# Editing a minibinder against an ankyrin repeat protein

The target is an ankyrin repeat domain-containing protein from unclassified Gemmatimonadota.

Target sequence: MEAAQEIFDVVRAGDVSRLQALLATNPGLANVRNDRGHSPVLIAQYHRRPEAVAALLAAGPDLDIFDAASVGRTERVAELLDRDPSLVNAYSSDGFYPLGLAAFFAHPDTVRLLLSRGADVAQVARNPMKVQPR

Starting binder sequence: MSEEEEEAVKIVREFMESAAEALLELFDELSKKKKESLINQVEAIFDRPIEYFSEYLSEDKIEELKEEKKEIIDALRKLV

The two are predicted to dock like this:
């Protein structure tokens, strides 16, 4: 099984021992994205796998603003916005945006930061595009 | 119910409860307009976990979770 494909399976299952072994071999696996644009961090969040989230973050991934908002890394969000303020209202490829992710994953401090940096309170999630087979 | 369905239902309910609690923590800091807008954002995004887990959920459970979402969102709006 390809290691990039396997990391999503082990994160979904919460198999922290196998996850740590994969990351020890290749820490960059924490940064890959699946067919739908999801990171392993986002998948771990959806499956409520906090030990998997901790292991992924310990590998030192280069969190983008969507992943940072989803895990409540408020200082990382601030760093990214200091470098590129336009990220505050950006959409990910799967239609998420930083304020919505921080609110949905219950990170009030990150919500406060995003609002202070001009997050658009009228912004709404976009529906994922339905992709026809092929 | 299957074990996979029970876990999916539990996860979706935990997301709904956690998001509502986070919004309530912020309420005293937000204007009425910002409260309404943030509630609308959570409502709009909240179908995503139901859709993500839909392969593990019966149609009856999907409708039950959507009704629970509506009840939570309506309760939050009454507090605005």
């Amino acid at each position: 099984m390809e290691a990039a494909q396997e990391i999503f399976d082990v994160v979904r299952a919460g198999d922290v021992s196998r996850l740590q072994a994969l990351l020890a071999t290749n820490p960059g696996l924490a940064n890959v994205r699946n067919d739908r644009g999801h990171s392993p961090v986002l998948i771990a969040q959806y499956h409520r796998r906090p030990e998997a989230v901790a292991a992924l973050l310990a590998a030192g991934p280069d969190l983008d603003i969507f992943d940072a908002a989803s895990v409540g890394r408020t200082e990382r969000v601030a760093e990214l916005l200091d470098r590129d303020p336009s990220l505050v209202n950006a959409y990910s490829s799967d239609g998420f945006y930083p304020l919505g992710l921080a609110a949905f994953f219950a990170h009030p401090d990150t919500v406060r930061l995003l609002l202070s940096r001009g997050a658009d309170v009228a912004q709404v999630a976009r529906n994922p595009m339905k992709v026809q087979p092929r | 119910m299957s074990e996979e369905e029970e876990e999916a239902v539990k996860i979706v309910r935990e997301f709904m409860e956690s998001a509502a609690e986070a919004l309530l923590e912020l309420f005293d800091e937000l204007s009425k307009k910002k409260k309404e807008s943030l509630i609308n954002q959570v409502e709009a995004i909240f179908d995503r976990p139901i859709e993500y887990f839909s392969e593990y959920l019966s149609e009856d459970k999907i409708e039950e979770l959507k009704e629970e979402k509506k009840e939570i969102i309506d309760a939050l709006r009454k507090l605005v």

Every structure and every effect on binding described here is computed, not measured.

## Binder helix 2 and the target's F96 loop

Q: Say we engineer L26R, R48E and P49A into the binder. Is the prediction a gain, a loss or no real change in binding?

A: A loss, so the starting design remains the reference, the best design so far. There, binder L26 rests on target P108, V111 and R112, and binder P49 on target F104. Binder R48 lies against target F96 and P128 and hydrogen-bonds to the target backbone at D94 and R126. The mutant has no reliable pose, and no single edit can be blamed.

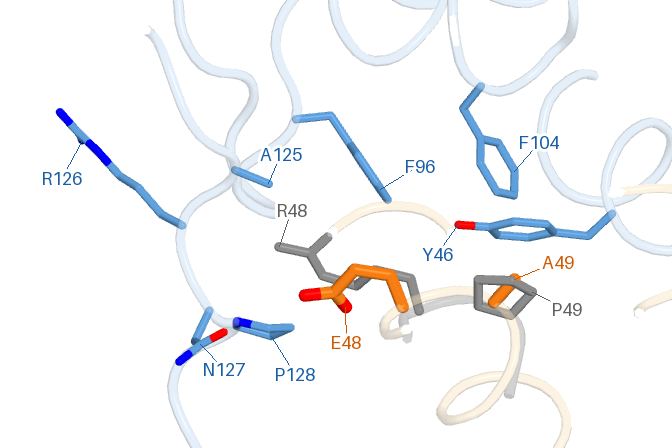
R48E and P49A, laid onto the reference pose near target F96, F104 and R126, with old side chains gray, new ones orange and target residues blue. Here and below, any dashes link polar atoms that lie close in one sampled model; the text goes by what most predictions agree on, which may be fewer bonds.

Q: True or false: E14D with R48F weakens predicted binding.

A: False, it is predicted to become far stronger, and this mutant becomes the reference. Binder D14 keeps the salt bridge that E14 makes with target R48. Binder F48 gives up arginine's backbone hydrogen bonds and lies against target Y46, F96 and M129. A ring plausibly suits these largely nonpolar neighbours, though neither edit is tested alone.

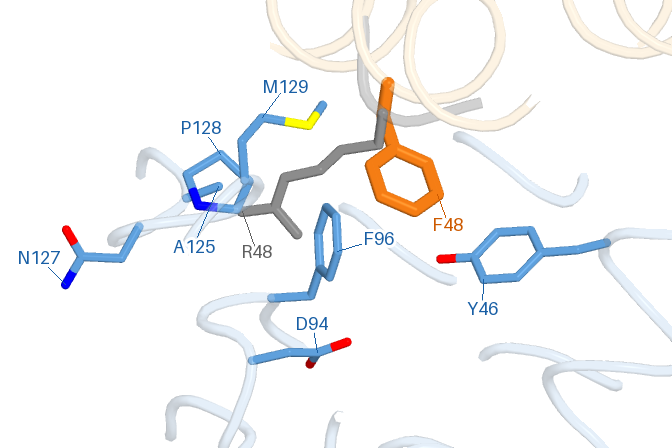
R48F beside target Y46, F96 and M129.

## The target helix from P108 to L115

Q: Is modelled binding worse or better with E25W?

A: Far worse in the model. Binder E25 touches target P108, while the tryptophan mutant cannot be placed with confidence. The bulky ring may not fit, and removing a negative charge near target R112 may also hurt.

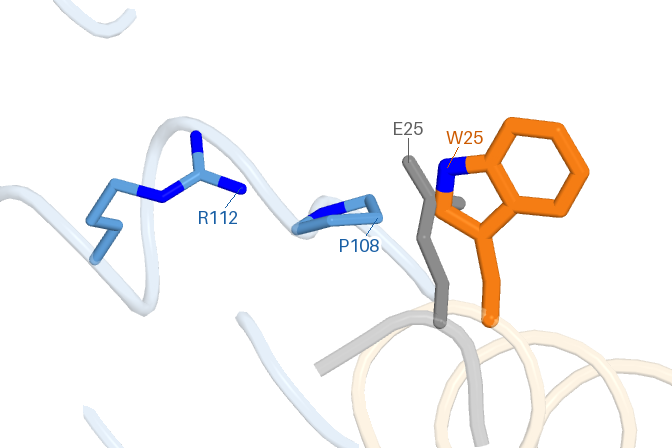
E25W beside target P108 and R112.

Q: Does K34M sacrifice predicted binding strength?

A: No, predicted strength is about the same, and the reference keeps K34. The binder's lysine grazes target V121, whereas methionine settles against target L115. That nonpolar contact brings no evident benefit.

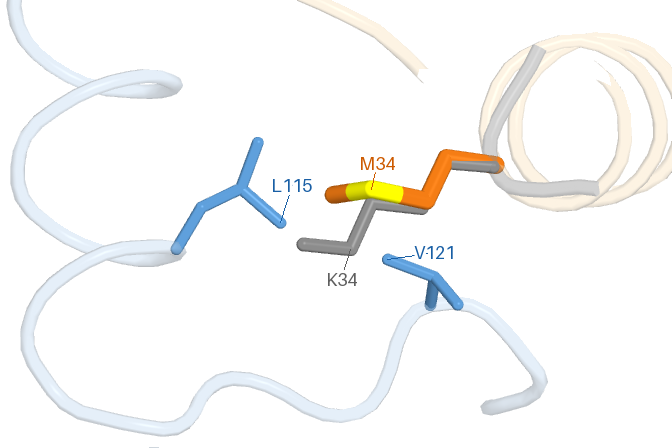
K34M with target L115 and V121.

Q: Can I order L26N with L30A and expect to keep binding?

A: No, predicted binding drops sharply. In the reference, binder L26 meets target P108, V111 and R112, and binder L30 brushes target L115. The mutant yields no trustworthy pose. Making one leucine polar and shortening the other probably strips nonpolar cover from this target helix.

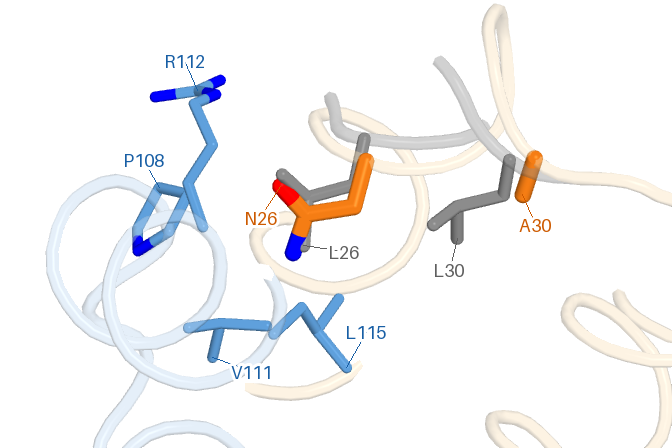
L26N and L30A, laid onto the reference pose near target P108, V111, R112 and L115.

## Around target Y46, F104 and L115

Q: If the reference acquires F15V, L38V and F53S, which way does computed binding move?

A: Most likely far downward. Binder F15 sits among target Y46, R48, F104 and F105, binder L38 meets target L99, and binder F53 skims target Y46 and H47. All three side chains shrink, so lost packing is a reasonable guess, but the mutant's placement is too uncertain to confirm it.

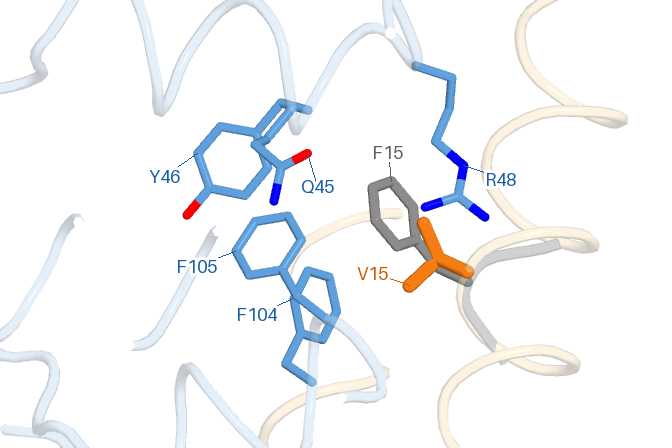
F15V, laid onto the reference pose among target Y46, R48, F104 and F105.

Q: Say we introduce F15R and A22M. Is the prediction a gain, a loss or no real change?

A: No real change in predicted binding, and neither edit is kept. Binder R15 loses target Y46 but keeps F15's other partners and hydrogen-bonds to the backbone of target Q45. It also puts positive charge near target R48, which binder D14 now packs against. Binder M22 adds target A103 and V111 to alanine's contacts with A106 and P108. Gains at one position may offset costs at the other.

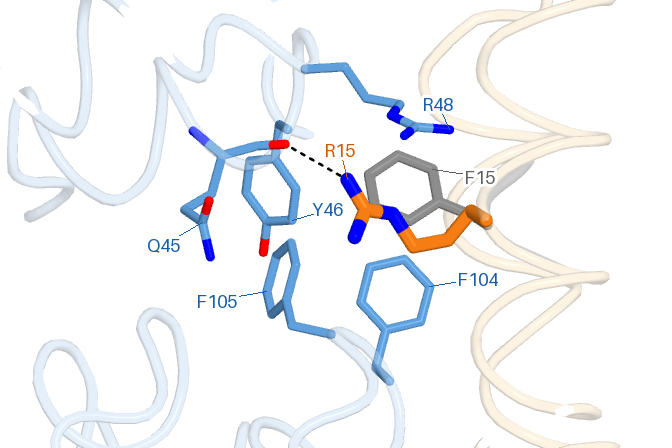
F15R with target Q45, R48, F104 and F105.

Q: True or false: L30F with D47V weakens predicted binding.

A: True, it is predicted to become far weaker. Binder F30 makes fuller contact with target L115 than leucine does, and binder I11 gains target H47. Binder V47 loses only aspartate's faint touch on target M129. These contacts do not explain so large a loss.

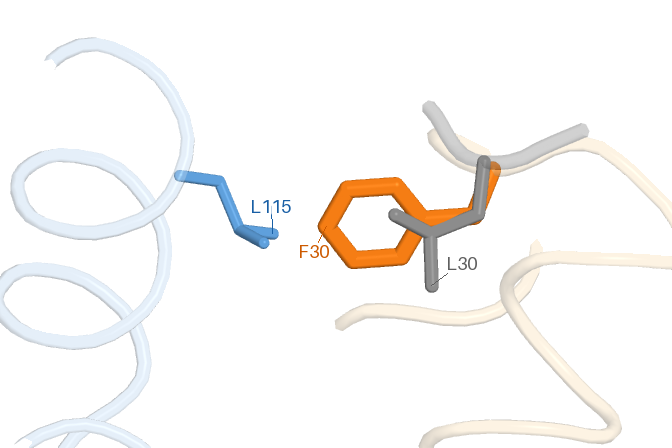
L30F beside target L115.

Q: Is computed binding worse or better with A19I?

A: It is computed to be far worse. Binder A19 lightly touches target A103, F104 and A106, and no dependable pose emerges with isoleucine. The space may be too tight for a side chain that large.

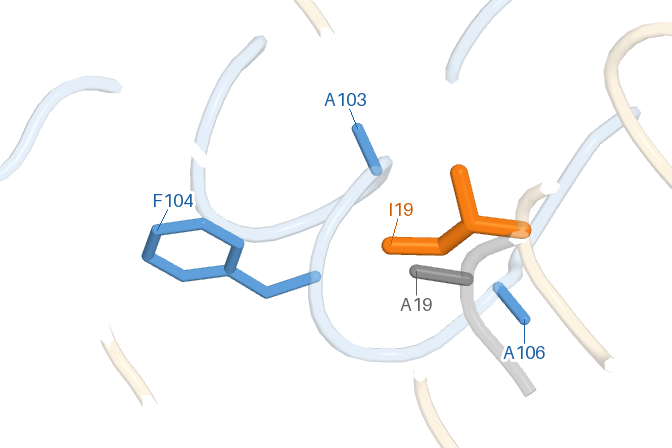
A19I facing target A103, F104 and A106.

Q: Do F15K, S18W and F48Y together sacrifice predicted strength?

A: Yes, a great deal of it, by prediction. The edits alter both binder F15, which reaches target F104 and F105, and binder F48, which lies on target Y46, F96 and M129. They also put a large ring where binder S18 just reaches target R48 and A106. Lost packing or crowding could be responsible, but the mutant has no reliable pose to inspect.

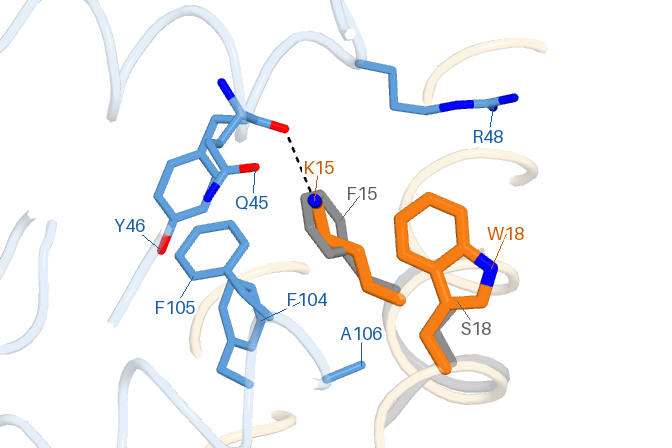
F15K and S18W near target R48, F104, F105 and A106.

Q: Can I order F15Y, A19N and S37M together and expect to keep binding?

A: No, predicted binding drops. Binder Y15 keeps phenylalanine's partners and adds hydrogen bonds to the target backbone at Q45 and Y46. Binder N19 bonds to the backbone of target A103, and binder M37 reaches target A122 as well as V121. The added contacts leave the loss unexplained, a warning against judging a design by its hydrogen bonds alone.

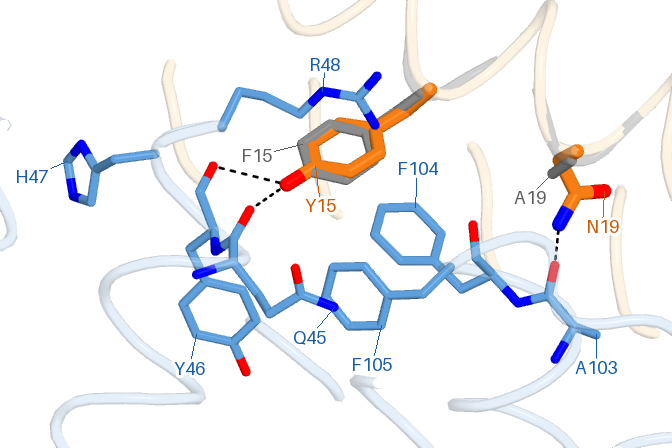
F15Y and A19N with target Q45, Y46, A103 and F104.

Q: If the reference acquires F15L and E29Y, which way does modelled binding move?

A: Downward, most likely. Binder L15 still meets target R48, F104 and F105 but misses Y46. Binder Y29 only grazes target R112, where glutamate both packs and forms a salt bridge. Either lost interaction could account for the decline.

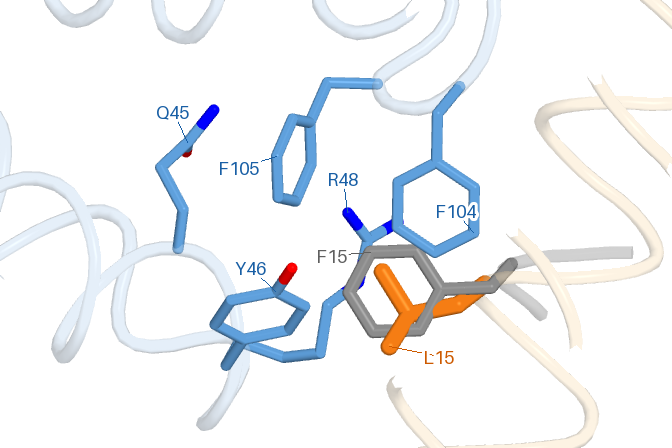
F15L among target Y46, R48, F104 and F105.

Q: Say we build in S37N and Y52L. Is the prediction a gain, a loss or no real change?

A: A predicted loss. Binder N37 keeps target V121 and adds A122. Binder L52 keeps target Y46 but loses tyrosine's packing and hydrogen bond with target H47. Leucine has neither ring nor hydroxyl, making it the likelier cause, though the edits are not separated.

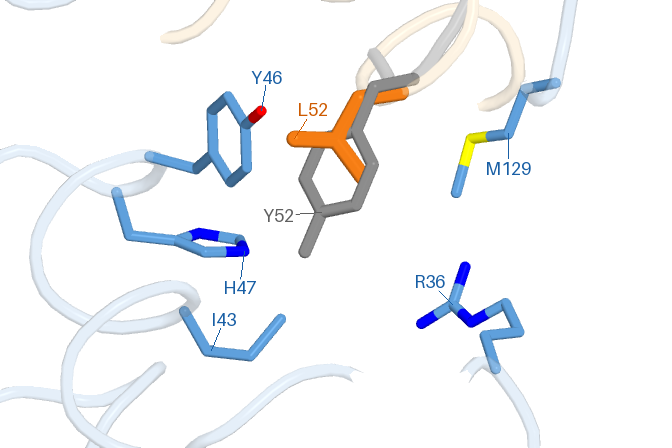
Y52L near target I43, Y46 and H47.

Q: True or false: A19T weakens predicted binding.

A: False, it is predicted to become stronger, and T19 joins the reference. Where the binder's alanine only brushes target A103, F104 and A106, threonine hydrogen-bonds to the backbone of F104. Threonine is branched like isoleucine but smaller, and it carries a hydroxyl, which probably suits a narrow space beside the target backbone.

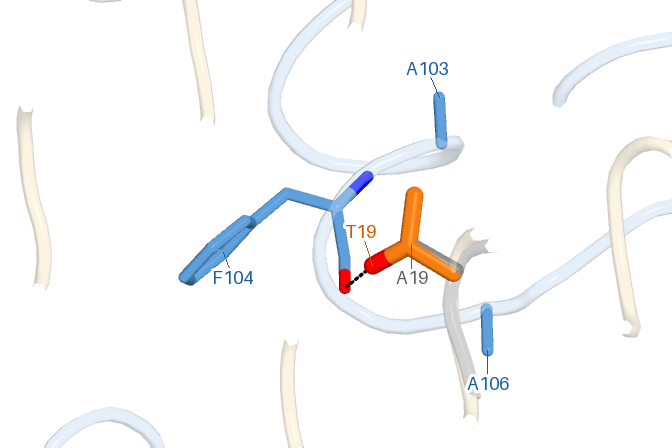
A19T facing target A103, F104 and A106.

## From target F96 to V111, and the R126 loop

Q: Is modelled binding worse or better with A22F, A44D and P49L?

A: Far better in the model, and all three enter the reference. Binder F22 extends alanine's contacts with target A106 and P108 to A103, H107 and V111. Binder D44 forms a salt bridge with target R126, where alanine has no steady partner. Binder L49 keeps target F104 and adds Y46. Fuller nonpolar packing and the new charge pair may both contribute.

The pose also shifts. Binder D14 gains packing against target R48, as do binder L30 and K34 against target L115. Binder E25 and L26 leave target P108, and binder E29 stops packing against target R112.

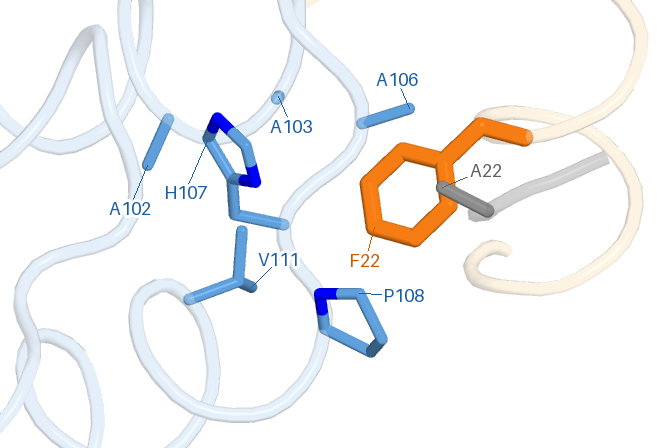
A22F with target A103, A106, H107, P108 and V111.

Q: Do L38R and F46H sacrifice predicted strength?

A: Yes, the predicted loss is large. In the reference, binder L38 rests on target L99 and A103, and binder F46 on target F104. The mutant cannot be positioned reliably. Charged or polar side chains are probably poor partners for this nonpolar surface.

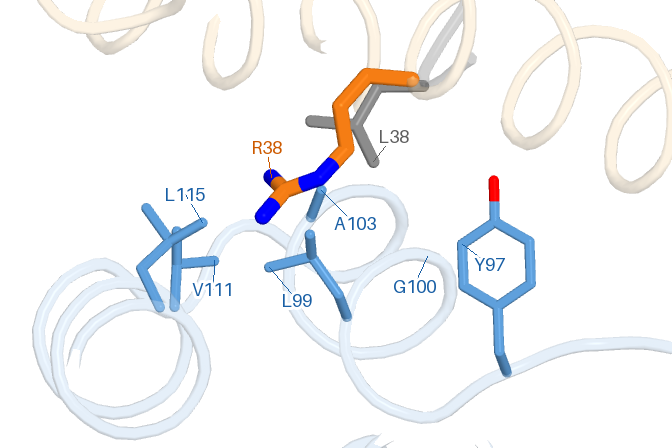
L38R, laid onto the reference pose near target L99, G100 and A103.

Q: Can I order the reversions F22A and F48R and expect to keep binding?

A: No, predicted binding drops. Binder A22 retains only target A106. Binder R48 keeps target F96 and bonds to the target backbone at D94 and G95, but loses the ring's contacts with target H38 and Y46. Elsewhere, binder E25 and L26 regain target P108, while binder L30 loses target L115. The result supports the two phenylalanines as a pair without apportioning credit.

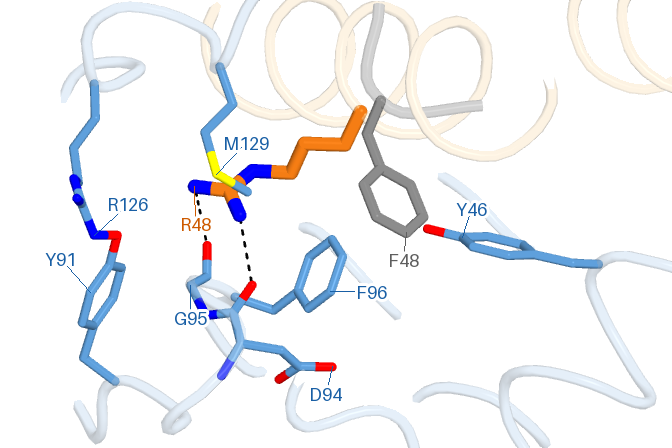
F48R near target Y46, D94, G95 and F96.

Q: If the reference acquires F15T, F22Y and E43F, which way does computed binding move?

A: Most likely steeply downward. Binder T15 hydrogen-bonds to target R48 but loses target Y46 and F105. Binder Y22 loses target H107 and V111, and binder F43 forfeits glutamate's salt bridge with target R126 without finding a steady partner. Binder D14 and F48 also lose packing against target R48 and H38, respectively. Several costs probably add up.

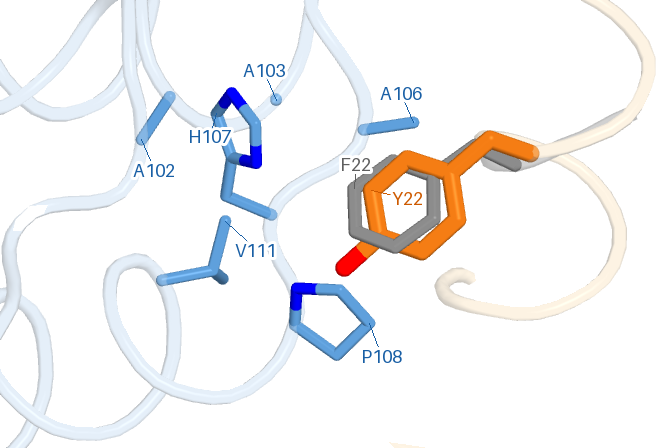
F22Y with target A103, A106, H107, P108 and V111.

Q: Say we engineer in Q41I and R77W. Is the prediction a gain, a loss or no real change?

A: A large predicted loss. Binder I41 still touches target Y97 and G100, but lacks glutamine's contact with target F96 and its hydrogen bond to the Y97 backbone. Binder W77 removes a positive charge near target R126 but makes no lasting contact. Binder S37 also loses its bond to target Y97, binder E43 its salt bridge with target R126, and binder L30 its hold on target L115. Glutamine may help seat helix 2, though its edit is not tested alone.

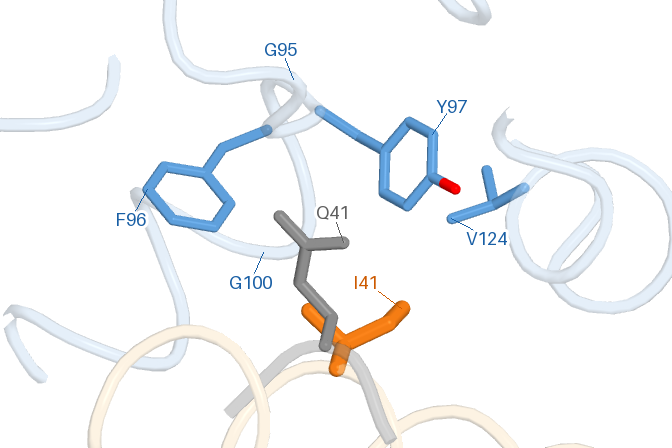
Q41I beside target F96, Y97 and G100.

## The whole interface

The best design is the reference formed by adding A22F, A44D and P49L to the earlier E14D, R48F and A19T. It is predicted to bind far better than the start, with a confidently modelled interface.

Final binder sequence: MSEEEEEAVKIVRDFMESTAEFLLELFDELSKKKKESLINQVEDIFDFLIEYFSEYLSEDKIEELKEEKKEIIDALRKLV

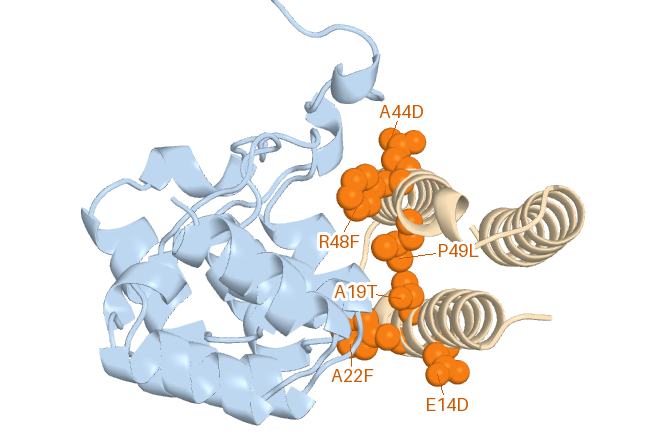
The final complex, with the target pale blue, the binder pale orange and side chains that differ from the start as orange spheres.

The predictions favor broad nonpolar cover of this target. That means binder phenylalanines at 15, against target Y46, R48, F104 and F105, at 22, between target A103 and V111, and at 48, against target Y46 and F96. Binder leucines at 26, 30, 38 and 49, along with I45 and F46, extend the cover. Most of this evidence comes from combined edits, so individual contributions remain uncertain.

They also favor well-placed polar groups. The clearest case is a small hydroxyl side chain, binder T19, bonding to the backbone of target F104. The best design also keeps binder Q41 for the target's Y97 backbone and binder Y52 for target H47. Acidic binder residues face the target's arginines: D14 at R48, E29 at R112, and E43 and D44 at R126.

The predictions disfavor isoleucine at binder position 19 and tryptophan at 25, and generally disfavor making the nonpolar contact residues smaller or more polar. An extra contact alone is no assurance of better predicted binding.